Biochemist: An arginine juts from a helix at this site on the target, a bacterial Ner winged helix-turn-helix DNA-binding domain-containing protein. The target sequence is: MMQQDWHPADIIAALKKRGTSLAAVSRNAGLASSTLTNALNRRWPKGERLIAEALGIAPEQIWPSRYR

The starting antibody Fv is: VH: EVQLVQSGAEVKKPGASVKVSCKASGYTITDHIHHWVRQAPGQGLEWIGYINLFLDKITYRRKFQGRVTMTADTSTSTVYMELSSLRSEDTAVYYCARQKIPVDYDILDIYWGQGTLVTVSS VL: DVQVTQSPSSLSASVGDRVTITCRSSQSIEDPDEENTVSWYLHKPGKAPQLLIYENSNRASGVPDRFSGSGSGTDFTLTISSLQPEDFATYYCQQRYGGKYTFGQGTKVEIK

A model of the two together, with the target as the first chain:
């Protein structure tokens, strides 16, 4: 894999720049506020899709290592 | 255009079960959350629970745990709520509501069905 | 489950009045990353509830700017700055915590 996964801080910052947050994305998906942080720490395709959709990009652009 | 069309009014006896349907059109039900909410006569709104078809998660208010079952049929684009062991206090208008999963921003987008009157009488 | 109390239960007001409704949650915050959030709904007999405010203070699409929401933690407020004839209805707060939802008991706003 030539590309690196985004750092969690960069994901959080990118969401903030779009006027949202990881907690808000989590709540709007029917989850507790902290639940979506699990996608930062381990593979979770459905959670990764929620974050990616909030950023307007594909999940493999954020986590290339998870989508080989 | 989004539409949620609920099944017609029902009259049930105490101890019976009722299954209310909520037929969706204009969107794909597997991408969203469907809530059930009721209002008894002279009372406020009461959240019963939801079925999250995107995450395959179902959550019920504790009060209804054990008596409520939420299901869906993707082939007919219909979600269901079944309430068993009915009591007179379960008499209410039952609503389904679709909460859209967010795309770009934290926008809460909820669309409500027309409601279904369920009457429980001896 | 969370307990949610609205105040007042009812009020009488005239067109043009400023109306304030409060919503209090019994839920204490155990997880520092978890928070209560509130939506406000307007409900008229024979109609489905109408979303007014979500995530404490954001107006839903098409909602006039006379409606505003504020608050955090366990105390939240809906304000109608200048009551209009179409605003006579029952108002509900709905709190969300830990992936579950709870409506307040409602506040009926009646014409004086």
């Amino acid at each position: 894999m030539m590309q690196q996964d985004w750092h969690p801080a960069d994901i959080i910052a990118a969401l903030k720049k779009r006027g949202t947050s990881l907690a808000a994305v989590s709540r709007n998906a029917g989850l507790a506020s902290s639940t979506l942080t699990n996608a930062l720490n381990r593979r979770w395709p459905k959670g990764e899709r929620l974050i990616a959709e909030a950023l307007g990009i594909a999940p493999e652009q954020i986590w290339p290592s998870r989508y080989r | 255009e989004v539409q949620l069309v609920q099944s017609g009014a029902e009259v049930k006896k105490p101890g019976a079960s009722v299954k209310v349907s909520c037929k969706a059109s204009g969107y794909t039900i597997t991408d969203h959350i469907h809530h059930w909410v009721r209002q008894a006569p002279g009372q406020g709104l009461e959240w019963i629970g939801y079925i999250n078809l995107f995450l395959d998660k179902i959550t019920y208010r504790r009060k209804f745990q054990g008596r409520v079952t939420m299901t869906a049929d993707t082939s007919t684009s219909t979600v269901y709520m079944e309430l068993s062991s009915l009591r007179s206090e379960d008499t209410a208008v039952y609503y389904c509501a679709r909460q859209k999963i967010p795309v770009d921003y934290d926008i809460l987008d909820i669309y409500w069905g027309q409601g279904t009157l369920v009457t429980v009488s001896s | 489950d969370v307990q949610v109390t609205q105040s007042p239960s009812s009020l009488s007001a005239s067109v043009g009045d400023r109306v304030t409704i409060t919503c209090r949650s019994s839920q204490s915050i155990e997880d520092p990353d978890e928070e209560n959030t509130v939506s406000w709904y307007l409900h008229k007999p024979g109609k489905a509830p109408q979303l007014l405010i979500y995530e404490n203070s954001n107006r839903a699409s098409g909602v006039p700017d006379r409606f505003s929401g504020s608050g955090s933690g366990t105390d939240f407020t809906l304000t109608i700055s200048s009551l209009q004839p179409e605003d006579f209805a029952t108002y509900y707060c709905q709190q969300r915590y830990g992936g579950k939802y709870t409506f307040g008991q409602g506040t009926k706003v009646e014409i004086k």

How should I read the comparisons?

Structural biologist: Every structure and binding outcome here comes from computation, with no experiment behind it. HC and LC mark the antibody's heavy and light chains, each numbered sequentially; unprefixed residues, like that arginine, R27, are the target's. Each step is compared with the reference, the best design so far.

Biochemist: What does HC P102A/D104T do in CDR-H3?

Structural biologist: Predicted binding is stronger, and this becomes the reference. Both old residues only graze E53, whereas HC A102 rests against it and HC T104 against A54. Removing a negative charge near E53 may help, but neither mutation can be credited separately.

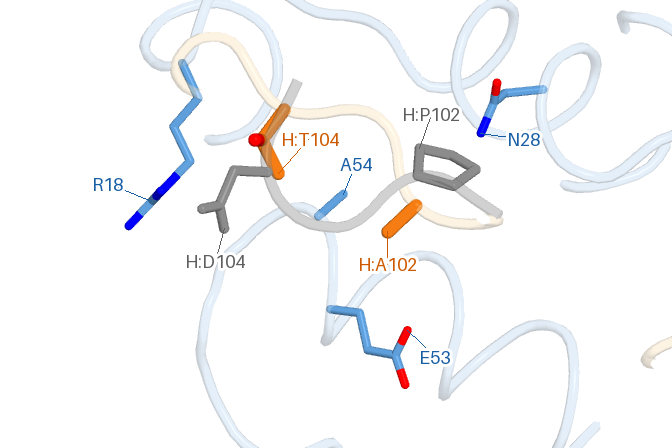
HC P102A/D104T near R18, N28, E53 and A54, with old side chains gray, new ones orange and target residues blue. Throughout, dashed lines are the polar contacts of just the one model drawn; the text counts only contacts that most of the models share.

Biochemist: And LC R96Q, in CDR-L3?

Structural biologist: It is predicted to bind far better and is carried forward. LC R96 hydrogen-bonds to the backbones of R27 and L31, but brings its positive charge close to R27. Glutamine keeps the packing and backbone bond at R27, so relief of repulsion is the likely benefit. HC Y50 also gains a hydrogen bond to the G30 backbone.

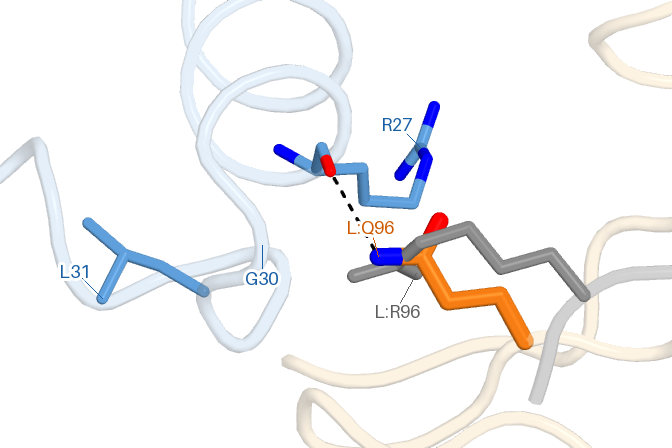
LC R96Q beside R27, G30 and L31.

Biochemist: What about HC K57S in CDR-H2 with LC D33N in CDR-L1?

Structural biologist: Predicted binding is weaker, so the reference stays. The long HC K57 side chain lies against L31, while serine finds no lasting contact. LC residue 33 skims S33 and S34 either way. Lost packing could explain the result, although the mutations are not separated.

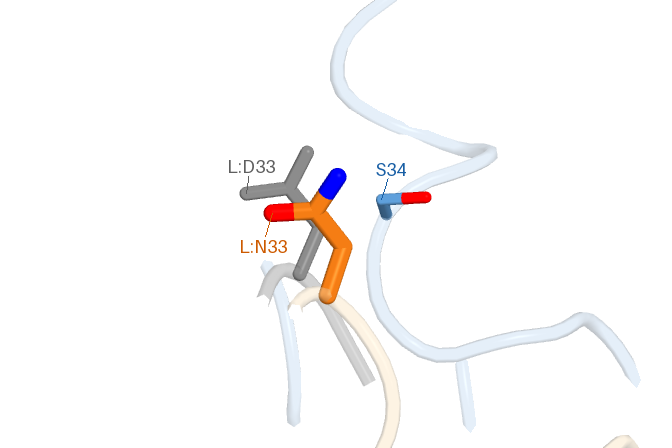
LC D33N near S34.

Biochemist: How does HC I101Q in CDR-H3 fare alongside LC E35Q in CDR-L1?

Structural biologist: The pair is predicted to destabilize the complex greatly and is dropped. In the reference, HC I101 covers A29 and LC E35 forms a salt bridge with R27. Glutamine makes the first polar and the second neutral, plausibly undermining both, but the variant cannot be placed reliably enough to describe its contacts.

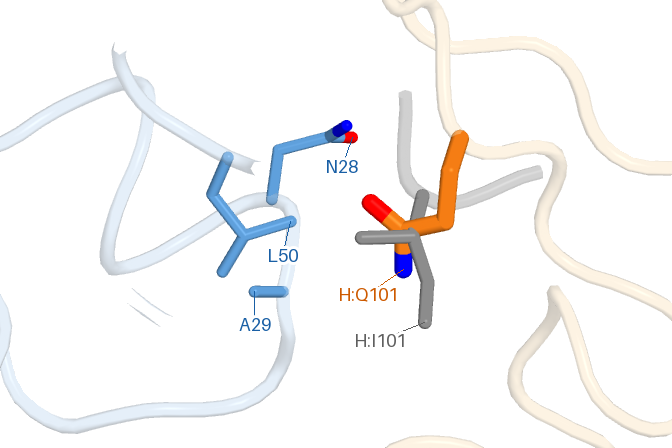
HC I101Q laid onto the reference pose, near N28, A29 and L50.

Biochemist: What happens with HC K100Q/Y105Q in CDR-H3?

Structural biologist: Predicted binding is much weaker, and neither is kept. HC K100 brushes N28 and HC Y105 leans on R18; neither glutamine holds a steady contact. The antibody shifts, losing HC I101's packing on A29 and HC F54's on K46. The tyrosine ring may brace the pose, though this step doesn't isolate it.

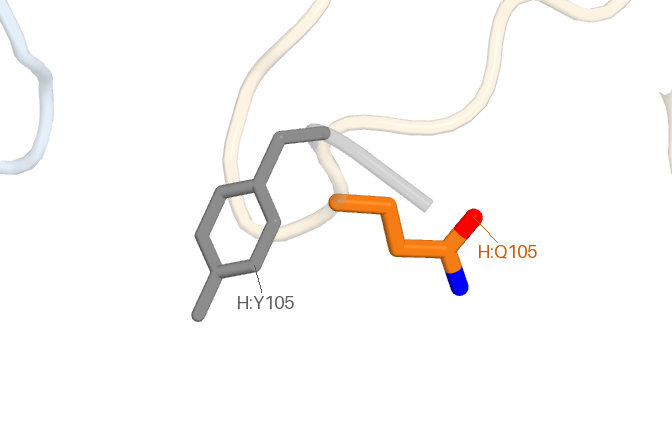
HC Y105Q with the old binder laid onto the new pose and no target residue close enough to draw.

Biochemist: And HC I101Y alone?

Structural biologist: It is predicted to bind worse. Tyrosine reaches L50 and hydrogen-bonds to E53, but gives up isoleucine's contact with A29. The new interactions apparently don't make up for a close hydrophobic fit over that alanine, so isoleucine stays.

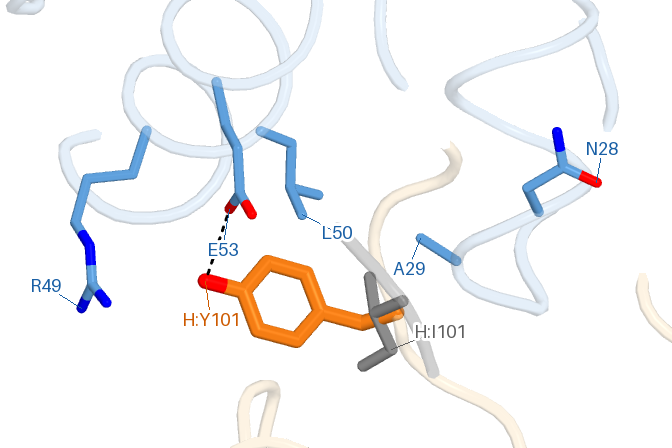
HC I101Y among N28, A29, R49, L50 and E53.

Biochemist: What about HC A102P, restoring the CDR-H3 proline, with LC T37V in CDR-L1?

Structural biologist: Together they are predicted to stabilize the complex, and both enter the reference. In this background HC A102 hardly reaches E53, while proline nestles against both L50 and E53. LC V37 lies against R27 as threonine does, with a methyl replacing the hydroxyl. Better nonpolar packing at either position could be responsible.

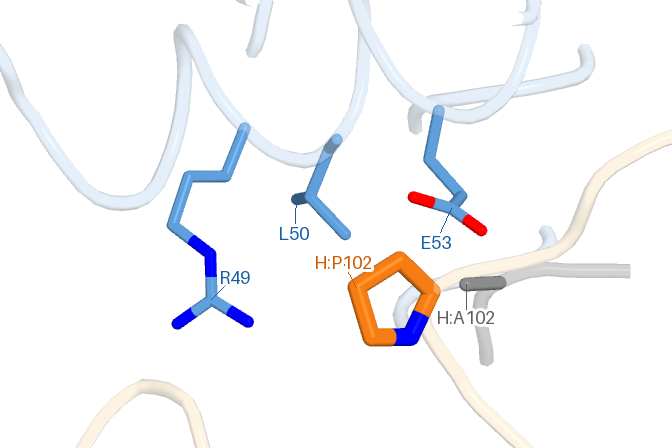
HC A102P beside R49, L50 and E53.

Biochemist: How does HC T104Y in CDR-H3 compare?

Structural biologist: It is predicted to bind far worse, so threonine is retained. HC T104 now hydrogen-bonds to both the backbone and side chain of E53. Tyrosine loses those bonds and merely grazes K16 in a shifted pose. The ring is probably too large for a place that suits a short hydrogen-bond donor.

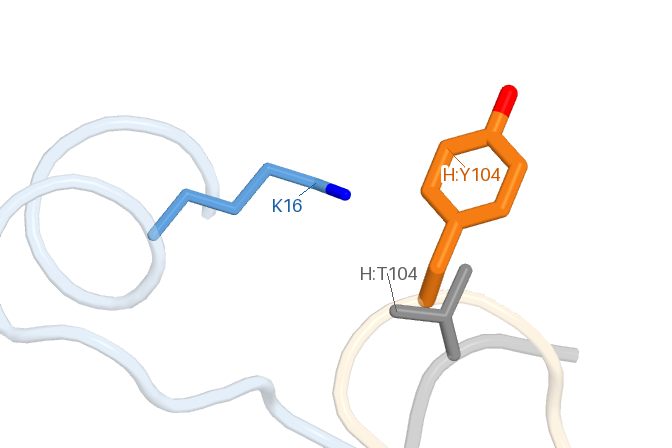
HC T104Y near K16, with the old binder laid onto the new pose.

Biochemist: What does LC E34V do in CDR-L1?

Structural biologist: Predicted binding is far weaker, and the reference stands. The glutamate lies along A32 and S33 in a target loop, hydrogen-bonding to the serine's backbone and side chain. Valine's side chain cannot make such bonds, a likely cause, though the variant has no dependable pose to inspect.

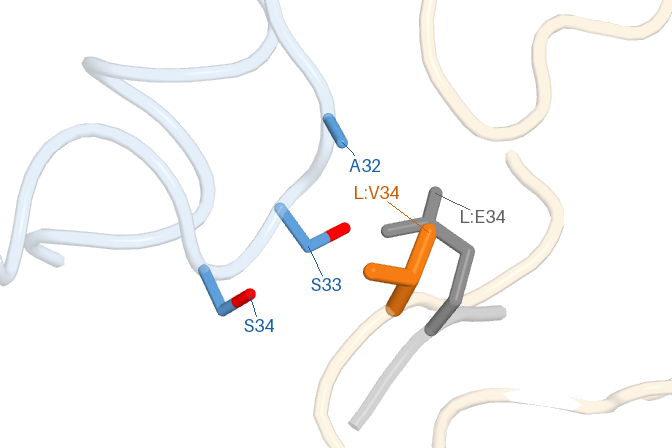
LC E34V laid onto the reference pose, beside A32, S33 and S34.

Biochemist: And HC F54E, in CDR-H2?

Structural biologist: That is predicted to destabilize the complex severely and is set aside. Phenylalanine spreads across K46, R49 and L50, with its backbone hydrogen-bonded to K46. Glutamate keeps only R49, gaining a salt bridge there but sitting near the like-charged E53. A charge pair seems a poor substitute for a ring covering leucine and the nonpolar stems of lysine and arginine.

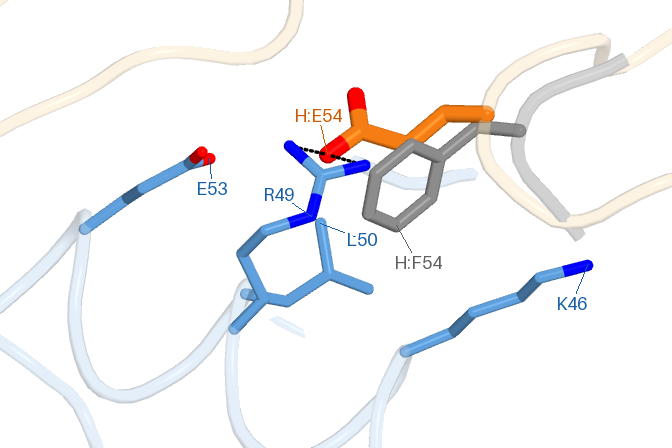
HC F54E among K46, R49, L50 and E53.

Biochemist: What comes of LC V37I in CDR-L1?

Structural biologist: Predicted binding is weaker, so valine remains. Both residues sit against R27, and the contacts don't explain the difference.

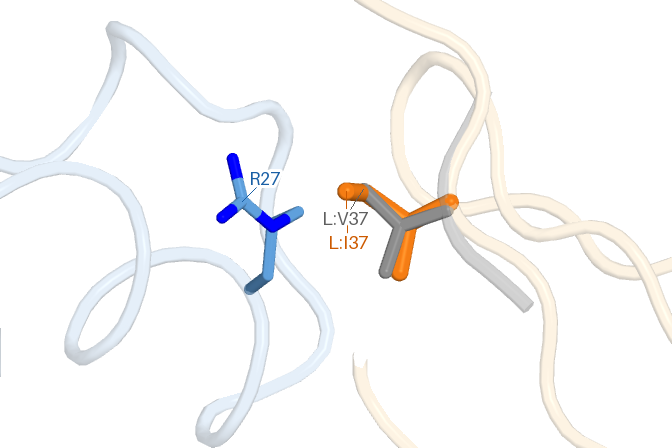
LC V37I beside R27.

Biochemist: How about HC F54G with LC G98A in CDR-L3?

Structural biologist: This variant is predicted to bind worse and isn't kept. HC G54 scarcely touches K46 and R49, and HC P102 leaves L50 and E53. LC residue 98 stays marginal to A32. Losing the ring is again a plausible cause, though the LC mutation may contribute.

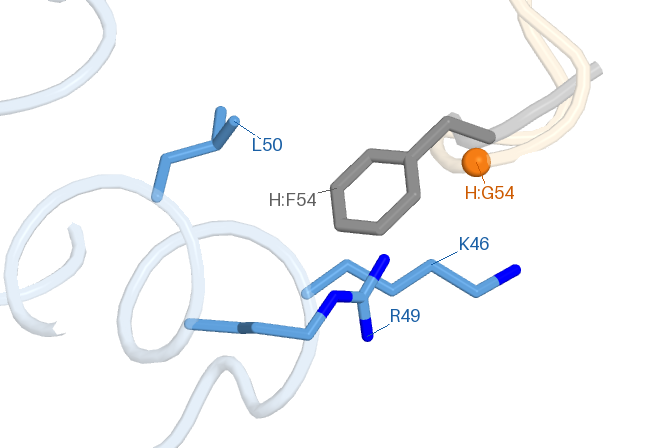
HC F54G near K46, R49 and L50.

Biochemist: And HC V103T in CDR-H3 with LC E55K in CDR-L2?

Structural biologist: They are predicted to destabilize the complex, leaving the reference unchanged. LC E55 rests on A24 and forms a salt bridge with R27; lysine only brushes A24 and N28. HC V103T trades a backbone-to-backbone bond with A54 for packing on E53. Reversing the charge beside R27 looks unfavorable, but either mutation could matter.

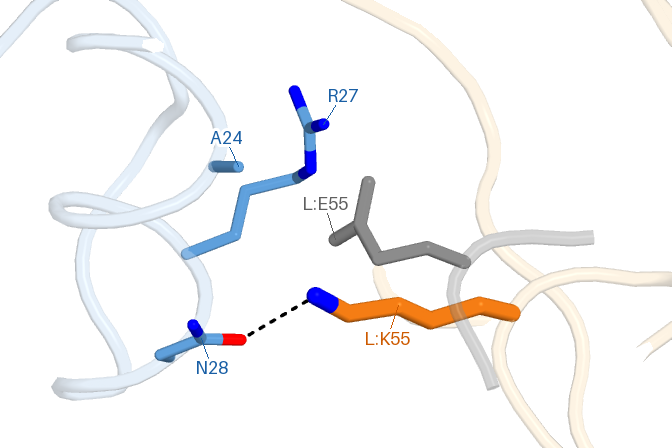
LC E55K near A24, R27 and N28.

Biochemist: What does LC E35P do in CDR-L1?

Structural biologist: Predicted binding is much weaker, so glutamate stays. Proline cannot supply the salt bridge to R27 and may also distort the loop. With no trustworthy pose for the variant, those effects can't be told apart.

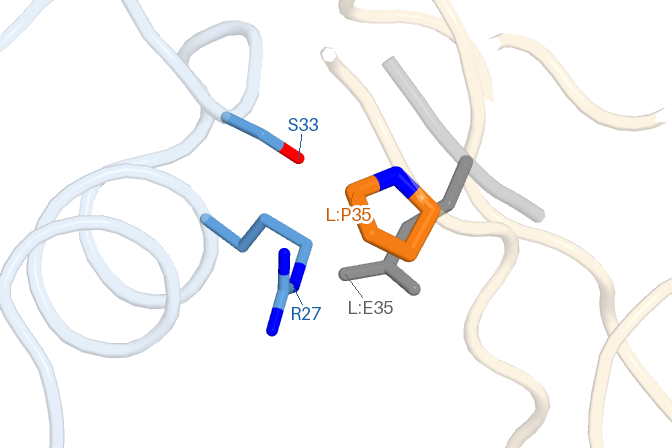
LC E35P laid onto the reference pose, near R27 and S33.

Biochemist: And HC I101T in CDR-H3?

Structural biologist: It is predicted to bind worse and is not adopted. Threonine still meets A29, but being smaller and more polar than isoleucine, it probably covers that methyl group less well.

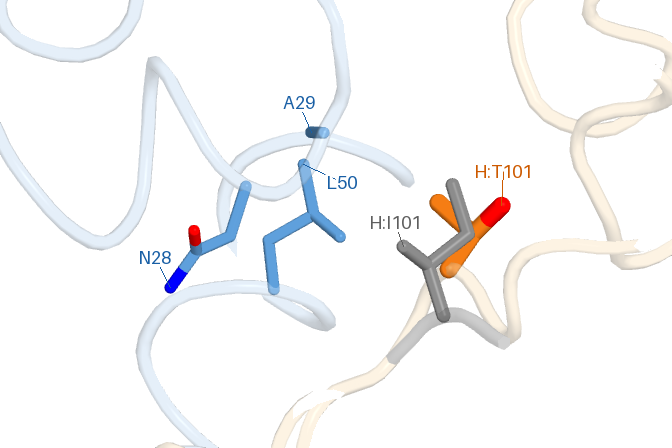
HC I101T beside N28, A29 and L50.

Biochemist: Which design ranks highest overall?

Structural biologist: The one carrying HC D104T and LC T37V/R96Q, with HC P102 as at the outset. It is predicted to bind far better than the start, with a confidently modelled interface: VH: EVQLVQSGAEVKKPGASVKVSCKASGYTITDHIHHWVRQAPGQGLEWIGYINLFLDKITYRRKFQGRVTMTADTSTSTVYMELSSLRSEDTAVYYCARQKIPVTYDILDIYWGQGTLVTVSS VL: DVQVTQSPSSLSASVGDRVTITCRSSQSIEDPDEENVVSWYLHKPGKAPQLLIYENSNRASGVPDRFSGSGSGTDFTLTISSLQPEDFATYYCQQQYGGKYTFGQGTKVEIK

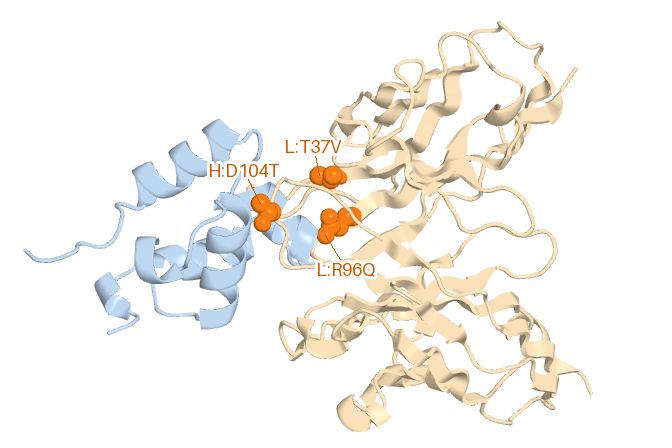
The final complex, target pale blue and antibody pale orange, with side chains that differ from the start as orange spheres.

Biochemist: So what does this target want from a binder?

Structural biologist: Around R27, the predictions favor negative charge from LC E35 and LC E55, a neutral hydrogen-bonding side chain at LC Q96 and a compact one at LC V37. Nearby, they favor LC E34 as a hydrogen-bond partner for S33.

On the heavy chain, they prefer aromatic HC F54 across K46, R49 and L50, aliphatic HC I101 over A29, and small, polar HC T104 at E53. Support for HC P102 and HC Y105, as for LC E55, comes only from paired mutations.

They disfavor positive charge near R27, replacing LC E34 or LC E35, removing the HC F54 ring, swapping HC I101 for something polar or aromatic, and adding bulk at HC T104 or LC V37.